Substitutions in an antibody Fv against the acetolactate synthase small subunit

This site on the bacterial acetolactate synthase small subunit posed a problem of mixed chemistry. Its helices and strands carried acidic side chains and lysines beside hydrophobic residues and exposed backbone, so a binder had to cover nonpolar surface while finding partners for polar groups taken out of water.

Target sequence: MLQLNKLVDVIHAKDHSTDDAITRELALFKVGCSVEERTEVLQITEVFRGKTVDISEATITIEATGTTEKMDALESLLSKFDLKEMVRTGKVVMARGNEPT

Starting Fv: VH: QVQLVQSGGEVKKPGASVKVSCKASGYTFKLQLISWVRQAPGQGLEWMGWIDPKDGATKYAQKVQGRVSMTIDTHTSTANMELRSLRSDDTAVYYCAKGNRGGPGGGFHISLDVWGQGTTVTVSS VL: DVVMTQSPLSLPVTLGQPASISCRSSQSLVDSDGYTLLSWFQQRPGQSPRRLIYKGSYRDSGVPDRFSGSGSGTDFTLKISRVEAEDVGVYYCMQGFQDPLTFGGGTKVEIK

The two are predicted to dock like this:
């Protein structure tokens, strides 16, 4: 848990770095997990400020938003479970301030 | 439901090659490793290697290193294993199986949660 | 390479009685997250292996609760609390902790 929090802190600090544009990505992850694994999956979701959007007996589906780097990190951490499906939008981009996109 | 469906059985002569295919469905193919495991008649399970569908990276068991090639076709969600220079002791049922191997920030493990039906390869003169 | 040693090689059992299969690894299978990377598989006659237990003790979906896995470090046990006719087959342990993946030699469960 402490190592996971430090990784997320680094990712969040990177999100504030120097791009000329705001970028965001939405992802959905369908995670197969046992009852014993459910708590860790939910903890990862909370640390990444994601949302549980579906729960079944054998799966949890997670929604998350942020940078591509954040979505890559979340994908990697969820891969230690049975990551059944993932759908990602790719980057959505908007110029900062008064600059037109 | 998750399924791995393998190509049909084959009979080969020593020195020939065989290619076994494994078509995946019911999950996002690039997210998990495909491992290959074989079982000689009346024997136990022997790991042959894995391939990562995300980037095509492979690891082969030392016993078959130099004779095996594992490839991925992401368009058809198919893993292929080719074994060259066949010998009679390559007679076995060949299985594909899926599961795990996390990236940076996650654990590194392989658990083989779903298996194909097996492909019998018989090598005889 | 991690050597996986199973015992017994053959296990004749009476229907309705318990069965216990042992697996030992030549090194610890506990990863940095505290997970034990040991799986148990069942291979019924003429069938592909089916995973029963992963991470040492986690039962797969659809696996009857008469199957349980226990142990940690290097010594592991698969138990069947009351053997049924459908439990006939060969059982394998496997470590997924490091390359090369290695399996135990198998334990053949058969009805007396």
């Amino acid at each position: 848990m402490l190592q996971l929090n430090k990784l997320v802190d680094v990712i969040h600090a990177k999100d504030h770095s120097t791009d000329d544009a705001i970028t965001r990505e939405l992802a959905l992850f369908k995670v197969g997990c046992s009852v014993e694994e459910r708590t860790e999956v939910l903890q990862i979701t909370e640390v990444f400020r994601g949302k549980t959007v579906d729960i079944s007996e054998a799966t949890i589906t997670i929604e998350a938003t942020g940078t591509t780097e954040k979505m890559d990190a979340l994908e990697s951490l969820l891969s230690k479970f049975d990551l059944k499906e993932m759908v990602r939008t790719g980057k959505v981009v908007m110029a900062r301030g008064n600059e037109p996109t | 439901q998750v399924q791995l469906v393998q190509s049909g059985g084959e009979v080969k002569k020593p020195g020939a090659s065989v290619k076994v295919s494994c078509k995946a469905s019911g999950y996002t193919f690039k997210l998990q490793l495909i491992s290959w495991v074989r079982q000689a008649p009346g024997q136990g399970l022997e790991w042959m290697g894995w391939i990562d569908p995300k980037d095509g990276a492979t690891k082969y068991a030392q016993k078959v290193q130099g004779r095996v090639s594992m490839t991925i076709d992401t368009h058809t969600s198919t893993a292929n294993m080719e074994l060259r220079s066949l010998r009679s002791d390559d007679t076995a049922v060949y299985y594909c199986a899926k599961g795990n191997r996390g990236g940076p920030g996650g654990g590194f493990h392989i658990s083989l949660d779903v298996w194909g039906q097996g492909t019998t390869v018989t090598v005889s003169s | 390479d991690v050597v996986m040693t199973q015992s017994p090689l053959s296990l004749p059992v009476t229907l309705g009685q318990p069965a216990s299969i042992s697996c030992r690894s030549s090194q610890s299978l506990v990863d940095s997250d505290g997970y034990t990377l040991l799986s148990w598989f069942q291979q019924r006659p003429g069938q592909s292996p089916r995973r029963l237990i992963y991470k040492g003790s986690y039962r797969d979906s659809g696996v009857p609760d008469r199957f349980s896995g226990s142990g940690s470090g290097t010594d592991f046990t698969l138990k069947i609390s009351r053997v049924e006719a459908e439990d006939v087959g060969v059982y394998y342990c496997m470590q997924g902790f490091q390359d090369p993946l290695t399996f135990g030699g198998g334990t053949k469960v058969e009805i007396k």

All structures and binding outcomes here came from computational prediction, and none was measured experimentally. Numbering is sequential along each chain. Each mutant was built on and compared with the best design so far, called the current lead.

1. Heavy-chain N100P scored above the starting design and became the current lead. The CDR-H3 asparagine had hydrogen-bonded to the backbone of target S79 and K80, whereas proline rested against target F81. Nonpolar contact and a stiffer loop may have outweighed the lost bonds.

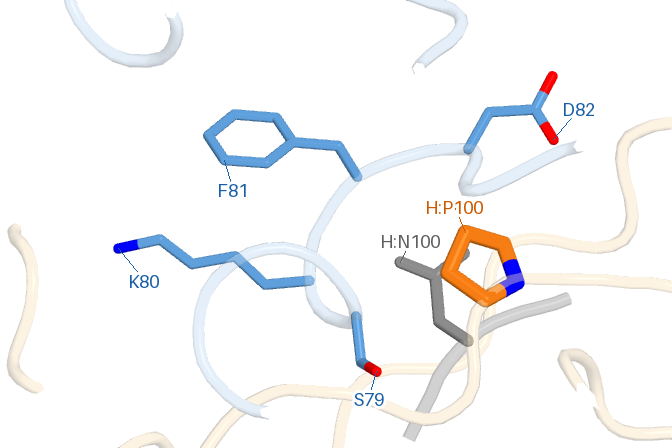
Heavy-chain N100P beside target S79, K80, F81 and D82, with the old side chain gray, the new one orange and target residues blue. Throughout, dashed lines are the polar contacts of just the one model drawn; a bond that most other predictions lack is treated as absent in the text.

2. Heavy-chain G26R was disfavored by the calculation. The CDR-H1 glycine had only grazed target E85, and arginine found no lasting partner, so the contacts offered little explanation.

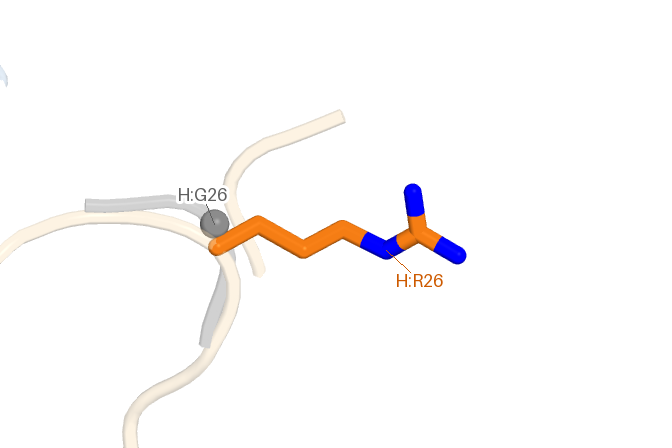
Heavy-chain G26R, with no target residue near enough to draw.

3. Heavy-chain D113N with light-chain K55Y was predicted to weaken binding. The pair removed a negative charge near target D82, but also a salt bridge to target E37. The Fv bound in a different pose, with the asparagine brushing target L77 and the tyrosine against target V47, and neither substitution could be blamed alone.

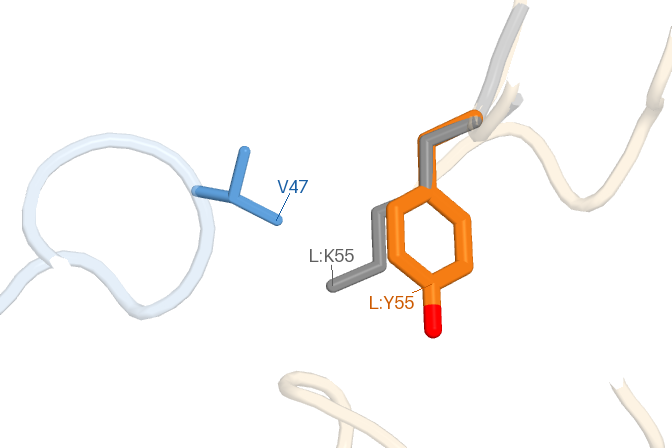
Light-chain K55Y near target V47, with the old binder laid onto the new pose.

4. Heavy-chain Y27S with D113Y scored far below the current lead. The CDR-H1 tyrosine had lain against target K84, and the aspartate near target D82. The mutant could not be placed reliably, so lost packing and added bulk remained only possible causes.

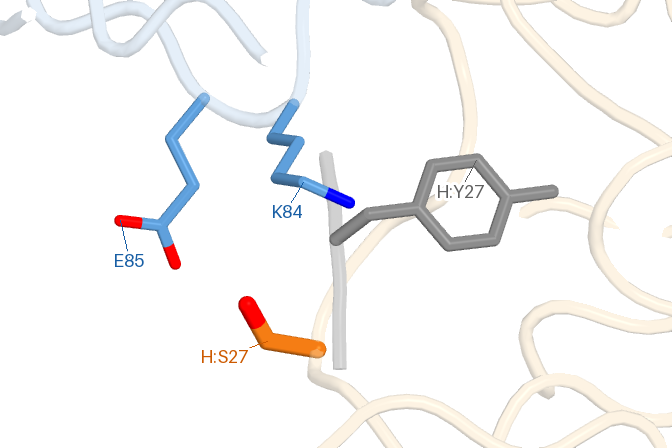
Heavy-chain Y27S near target K84 and E85, overlaid on the earlier pose.

5. Light-chain Y58R was disfavored. This CDR-L2 ring had covered target E36 and E37. Arginine formed a salt bridge with target E40 instead, while light-chain Y54 lost its hydrogen bond to the backbone of target S34. The new charge pair apparently did not repay those losses.

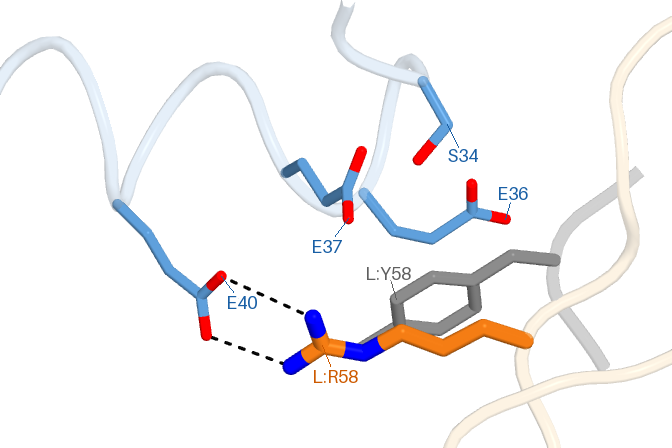
Light-chain Y58R with target S34, E36, E37 and E40.

6. Heavy-chain L31F, G102R and P104T together were predicted to weaken binding greatly. Leucine had nestled against target L83, E85 and M86, glycine had shared a backbone hydrogen bond with target S79, and proline had contacted target S76 and L77. No dependable pose emerged to show which change mattered.

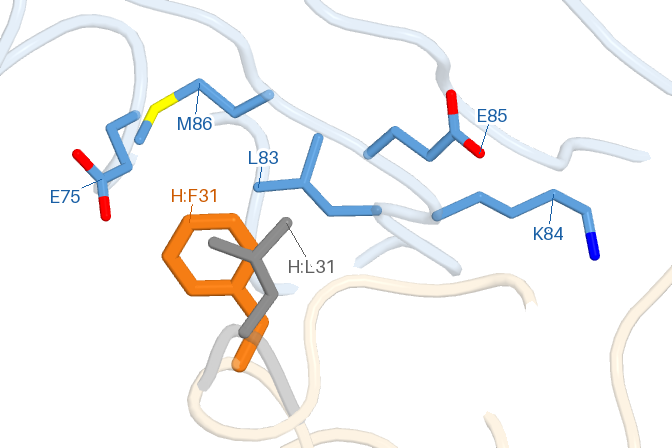
Heavy-chain L31F with target E75 and L83 through M86.

7. Heavy-chain L31I, P100S and G103Y scored far below the current lead. Isoleucine kept leucine's partners, tyrosine gained packing against target L77 and K80, and heavy-chain T28 added a bond to the target M86 backbone. However, serine only skimmed target F81, while heavy-chain Y27 and P104 lost their packing against target K84 and L77, respectively. Those losses may have dominated.

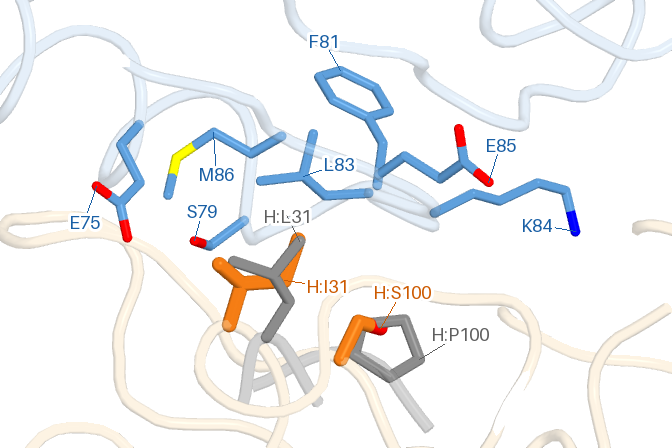
Heavy-chain L31I and P100S with target E75, S79, F81 and L83 through M86.

8. Light-chain Y58K was strongly disfavored. Lysine kept contact with target E37 but not E36, and light-chain Y54 lost a hydrogen bond to target S34. Together with the arginine result, this suggested that a broad ring suited the position better than a positive charge, despite the acidic neighbors.

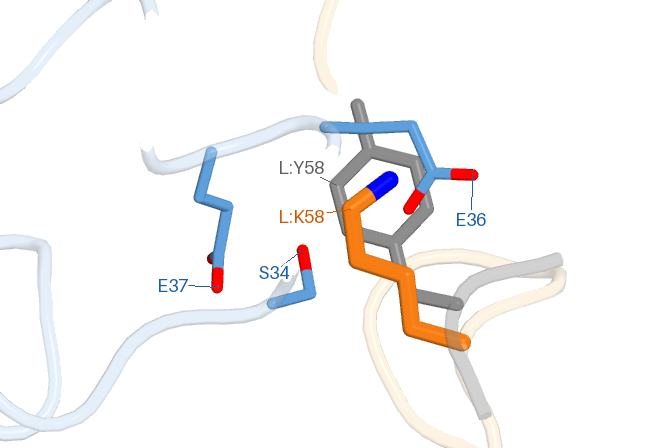
Light-chain Y58K with target S34, E36 and E37.

9. For heavy-chain R101Y with G102A, the prediction was much weaker binding. Both original residues had met target S79, arginine lightly and glycine through a backbone hydrogen bond. The loop may have changed shape, but the modelled complex was too uncertain to tell.

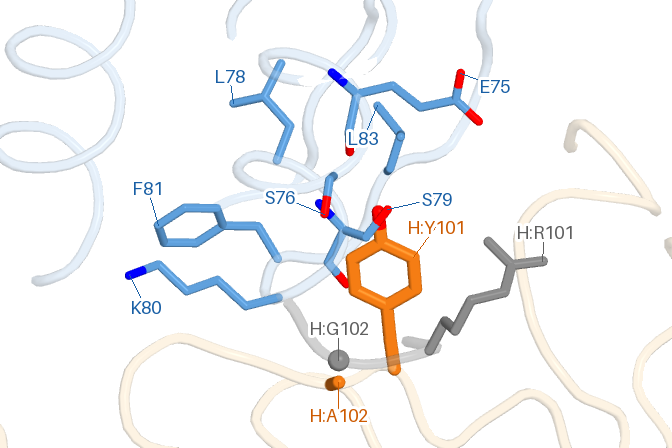
Heavy-chain R101Y and G102A near target S76, S79 and K80, overlaid on the earlier pose.

10. Heavy-chain K54Y with light-chain Y35L and Y54N scored far below the current lead. The substitutions removed a lysine paired with target E75, a tyrosine hydrogen-bonded to target E40, and another bonded to target S34 and E37. No trustworthy pose remained, and the cost could not be divided among them.

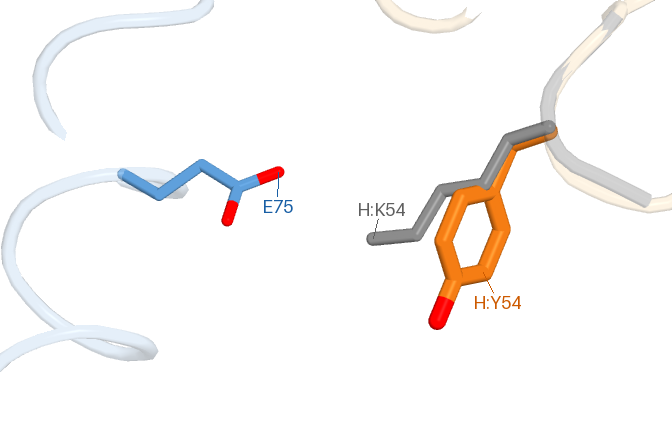
Heavy-chain K54Y near target E75, overlaid on the earlier pose.

11. Heavy-chain K54F alone was heavily disfavored by the calculation. Phenylalanine could not replace the CDR-H2 salt bridge to target E75, and the Fv's placement became uncertain. This position probably needed the charge, or tolerated a ring poorly.

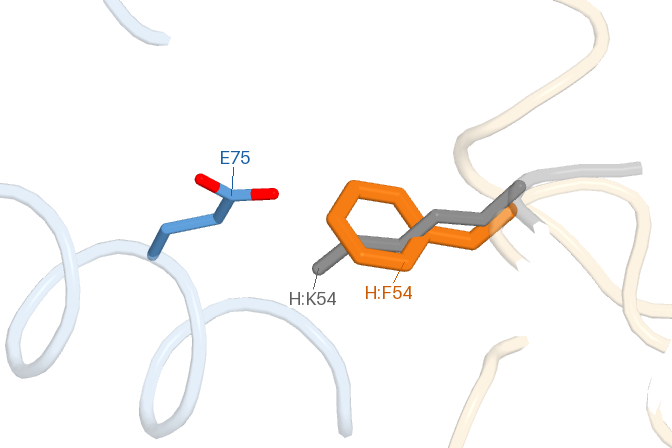
Heavy-chain K54F with target E75.

12. Heavy-chain H109T with light-chain Y35K was predicted to strengthen binding, and both were carried forward. In CDR-L1, a salt bridge to target E40 replaced tyrosine's hydrogen bond and packing with that glutamate. Histidine had only brushed target K80, and threonine made no persistent contact. The charge pair seemed the likelier cause, although it was not tested separately.

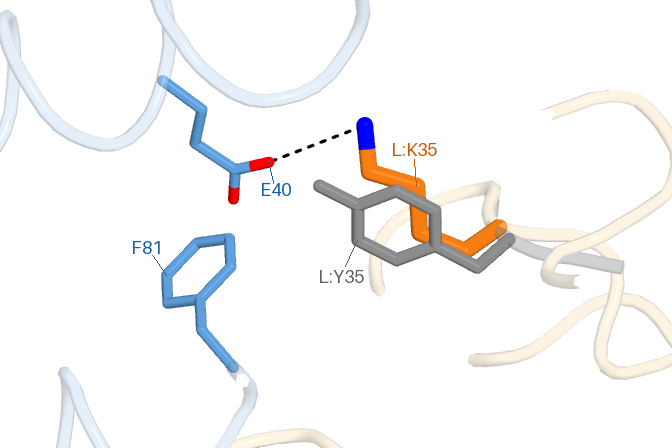
Light-chain Y35K with target E40 and F81.

13. Heavy-chain R101Y with light-chain K55Y scored far below the new lead. Arginine had made slight contact with target S79, and lysine a salt bridge with target E37, but the mutant's contacts could not be assigned. Each substitution had already appeared in a disfavored combination, leaving both suspect.

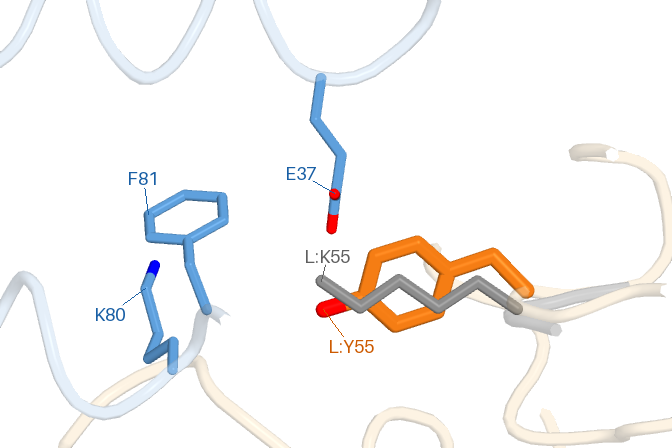
Light-chain K55Y near target E37, K80 and F81, overlaid on the earlier pose.

14. Heavy-chain D55N and G102N with light-chain S61M were favored, and all three entered the current lead. Where serine had grazed target A58, the longer methionine lay against both E57 and A58. Heavy-chain position 55 had no stable contact before or after. Heavy-chain N102 only skimmed target K80, but the backbone bond to target S79 passed to heavy-chain R101, and the salt bridge between heavy-chain K54 and target E75 reappeared. Any of these gains could have contributed.

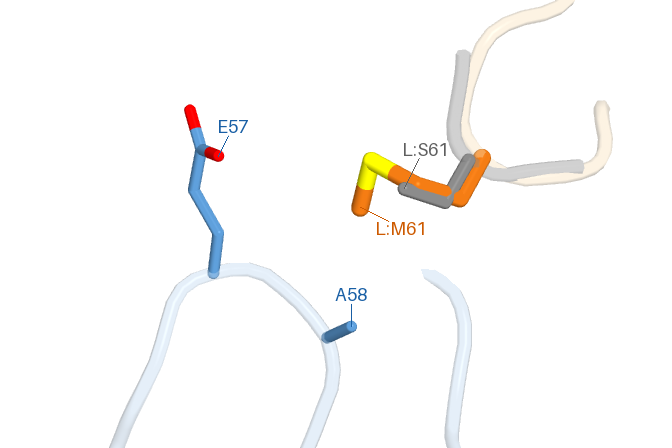
Light-chain S61M with target E57 and A58.

15. Light-chain Y54R was predicted to weaken binding sharply. This framework tyrosine had packed against and hydrogen-bonded to target S34 and E37. Arginine kept a bond to S34 and formed a salt bridge with E37, but lost the packing and the bond to the S34 backbone. Fit appeared to matter more than charge.

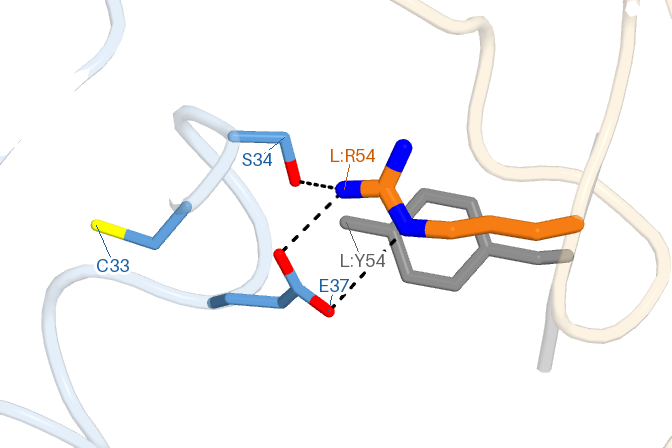
Light-chain Y54R with target C33, S34 and E37.

16. Heavy-chain K98H scored far below the current lead. A salt bridge from the base of CDR-H3 to target D82 dwindled to marginal contact, plausibly because histidine is shorter and mostly neutral.

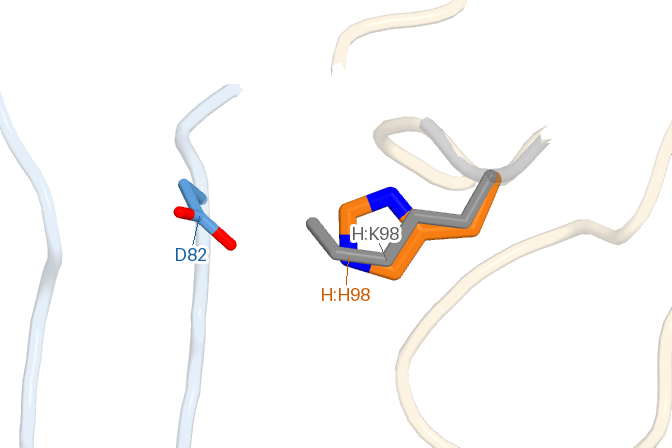
Heavy-chain K98H with target D82.

17. Heavy-chain I110Y scored about level with the current lead and was not kept. Isoleucine had scarcely reached target K80, while tyrosine hydrogen-bonded to its backbone. That bond may only have replaced one made with water.

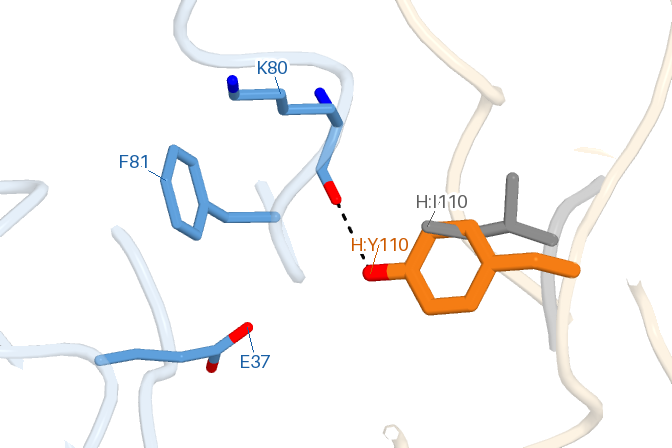
Heavy-chain I110Y with target E37, K80 and F81.

18. Heavy-chain T28D with light-chain Y58Q was strongly disfavored. Aspartate preserved the backbone bond to target K84, while glutamine traded packing against target E36 and E37 for a hydrogen bond to target S34. Light-chain Y54 lost its packing and backbone bond at S34, and light-chain D33 came near the like-charged target E40. This fitted the earlier losses of the same ring, though T28D may have shared the blame.

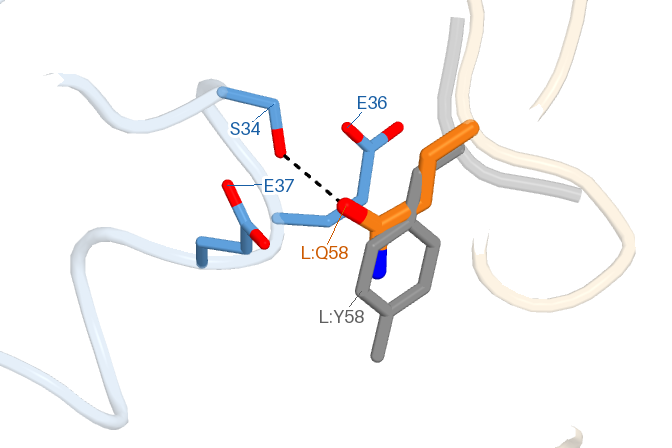
Light-chain Y58Q with target S34, E36 and E37.

The best design overall was mutant 14, which scored far above the start and had a confidently predicted interface. It carried heavy-chain D55N, N100P, G102N and H109T, and light-chain Y35K and S61M.

Final Fv: VH: QVQLVQSGGEVKKPGASVKVSCKASGYTFKLQLISWVRQAPGQGLEWMGWIDPKNGATKYAQKVQGRVSMTIDTHTSTANMELRSLRSDDTAVYYCAKGPRNGPGGGFTISLDVWGQGTTVTVSS VL: DVVMTQSPLSLPVTLGQPASISCRSSQSLVDSDGKTLLSWFQQRPGQSPRRLIYKGSYRDMGVPDRFSGSGSGTDFTLKISRVEAEDVGVYYCMQGFQDPLTFGGGTKVEIK

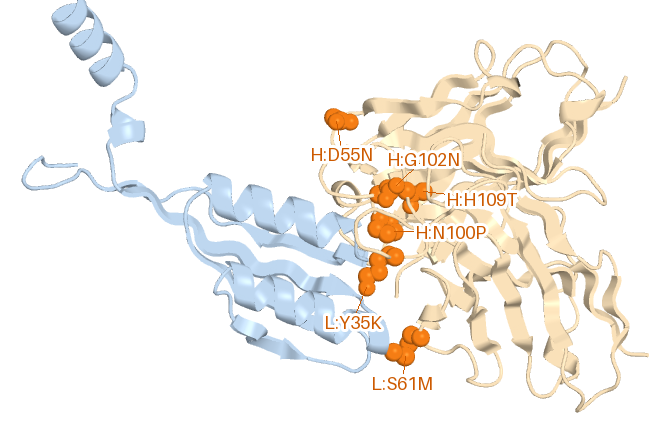
The final complex, with the target pale blue, the binder pale orange and side chains that differ from the start as orange spheres.

The predictions favored lysines placed against particular target acids: heavy-chain K54 with E75, heavy-chain K98 with D82, light-chain K35 with E40 and light-chain K55 with E37. Single substitutions supported the first two, while evidence for the others came from combinations. They also favored tyrosines at light-chain 54 and 58, covering target S34, E36 and E37, and proline at heavy-chain 100 against target K80 and F81. Methionine at light-chain 61 possibly added useful packing.

In the final model, heavy-chain Y27, T28, L31 and Q32 held the target strand from D82 to M86 through packing and hydrogen bonds. Heavy-chain R101 bonded to the target S79 backbone, and light-chain D31 and D33 paired with target K80.

The calculations argued against replacing the paired lysines with rings, or exchanging light-chain Y54 and Y58 for positive charges merely because glutamates lay nearby. A new salt bridge or hydrogen bond did not ensure stronger predicted binding, especially when neighboring contacts were lost with it.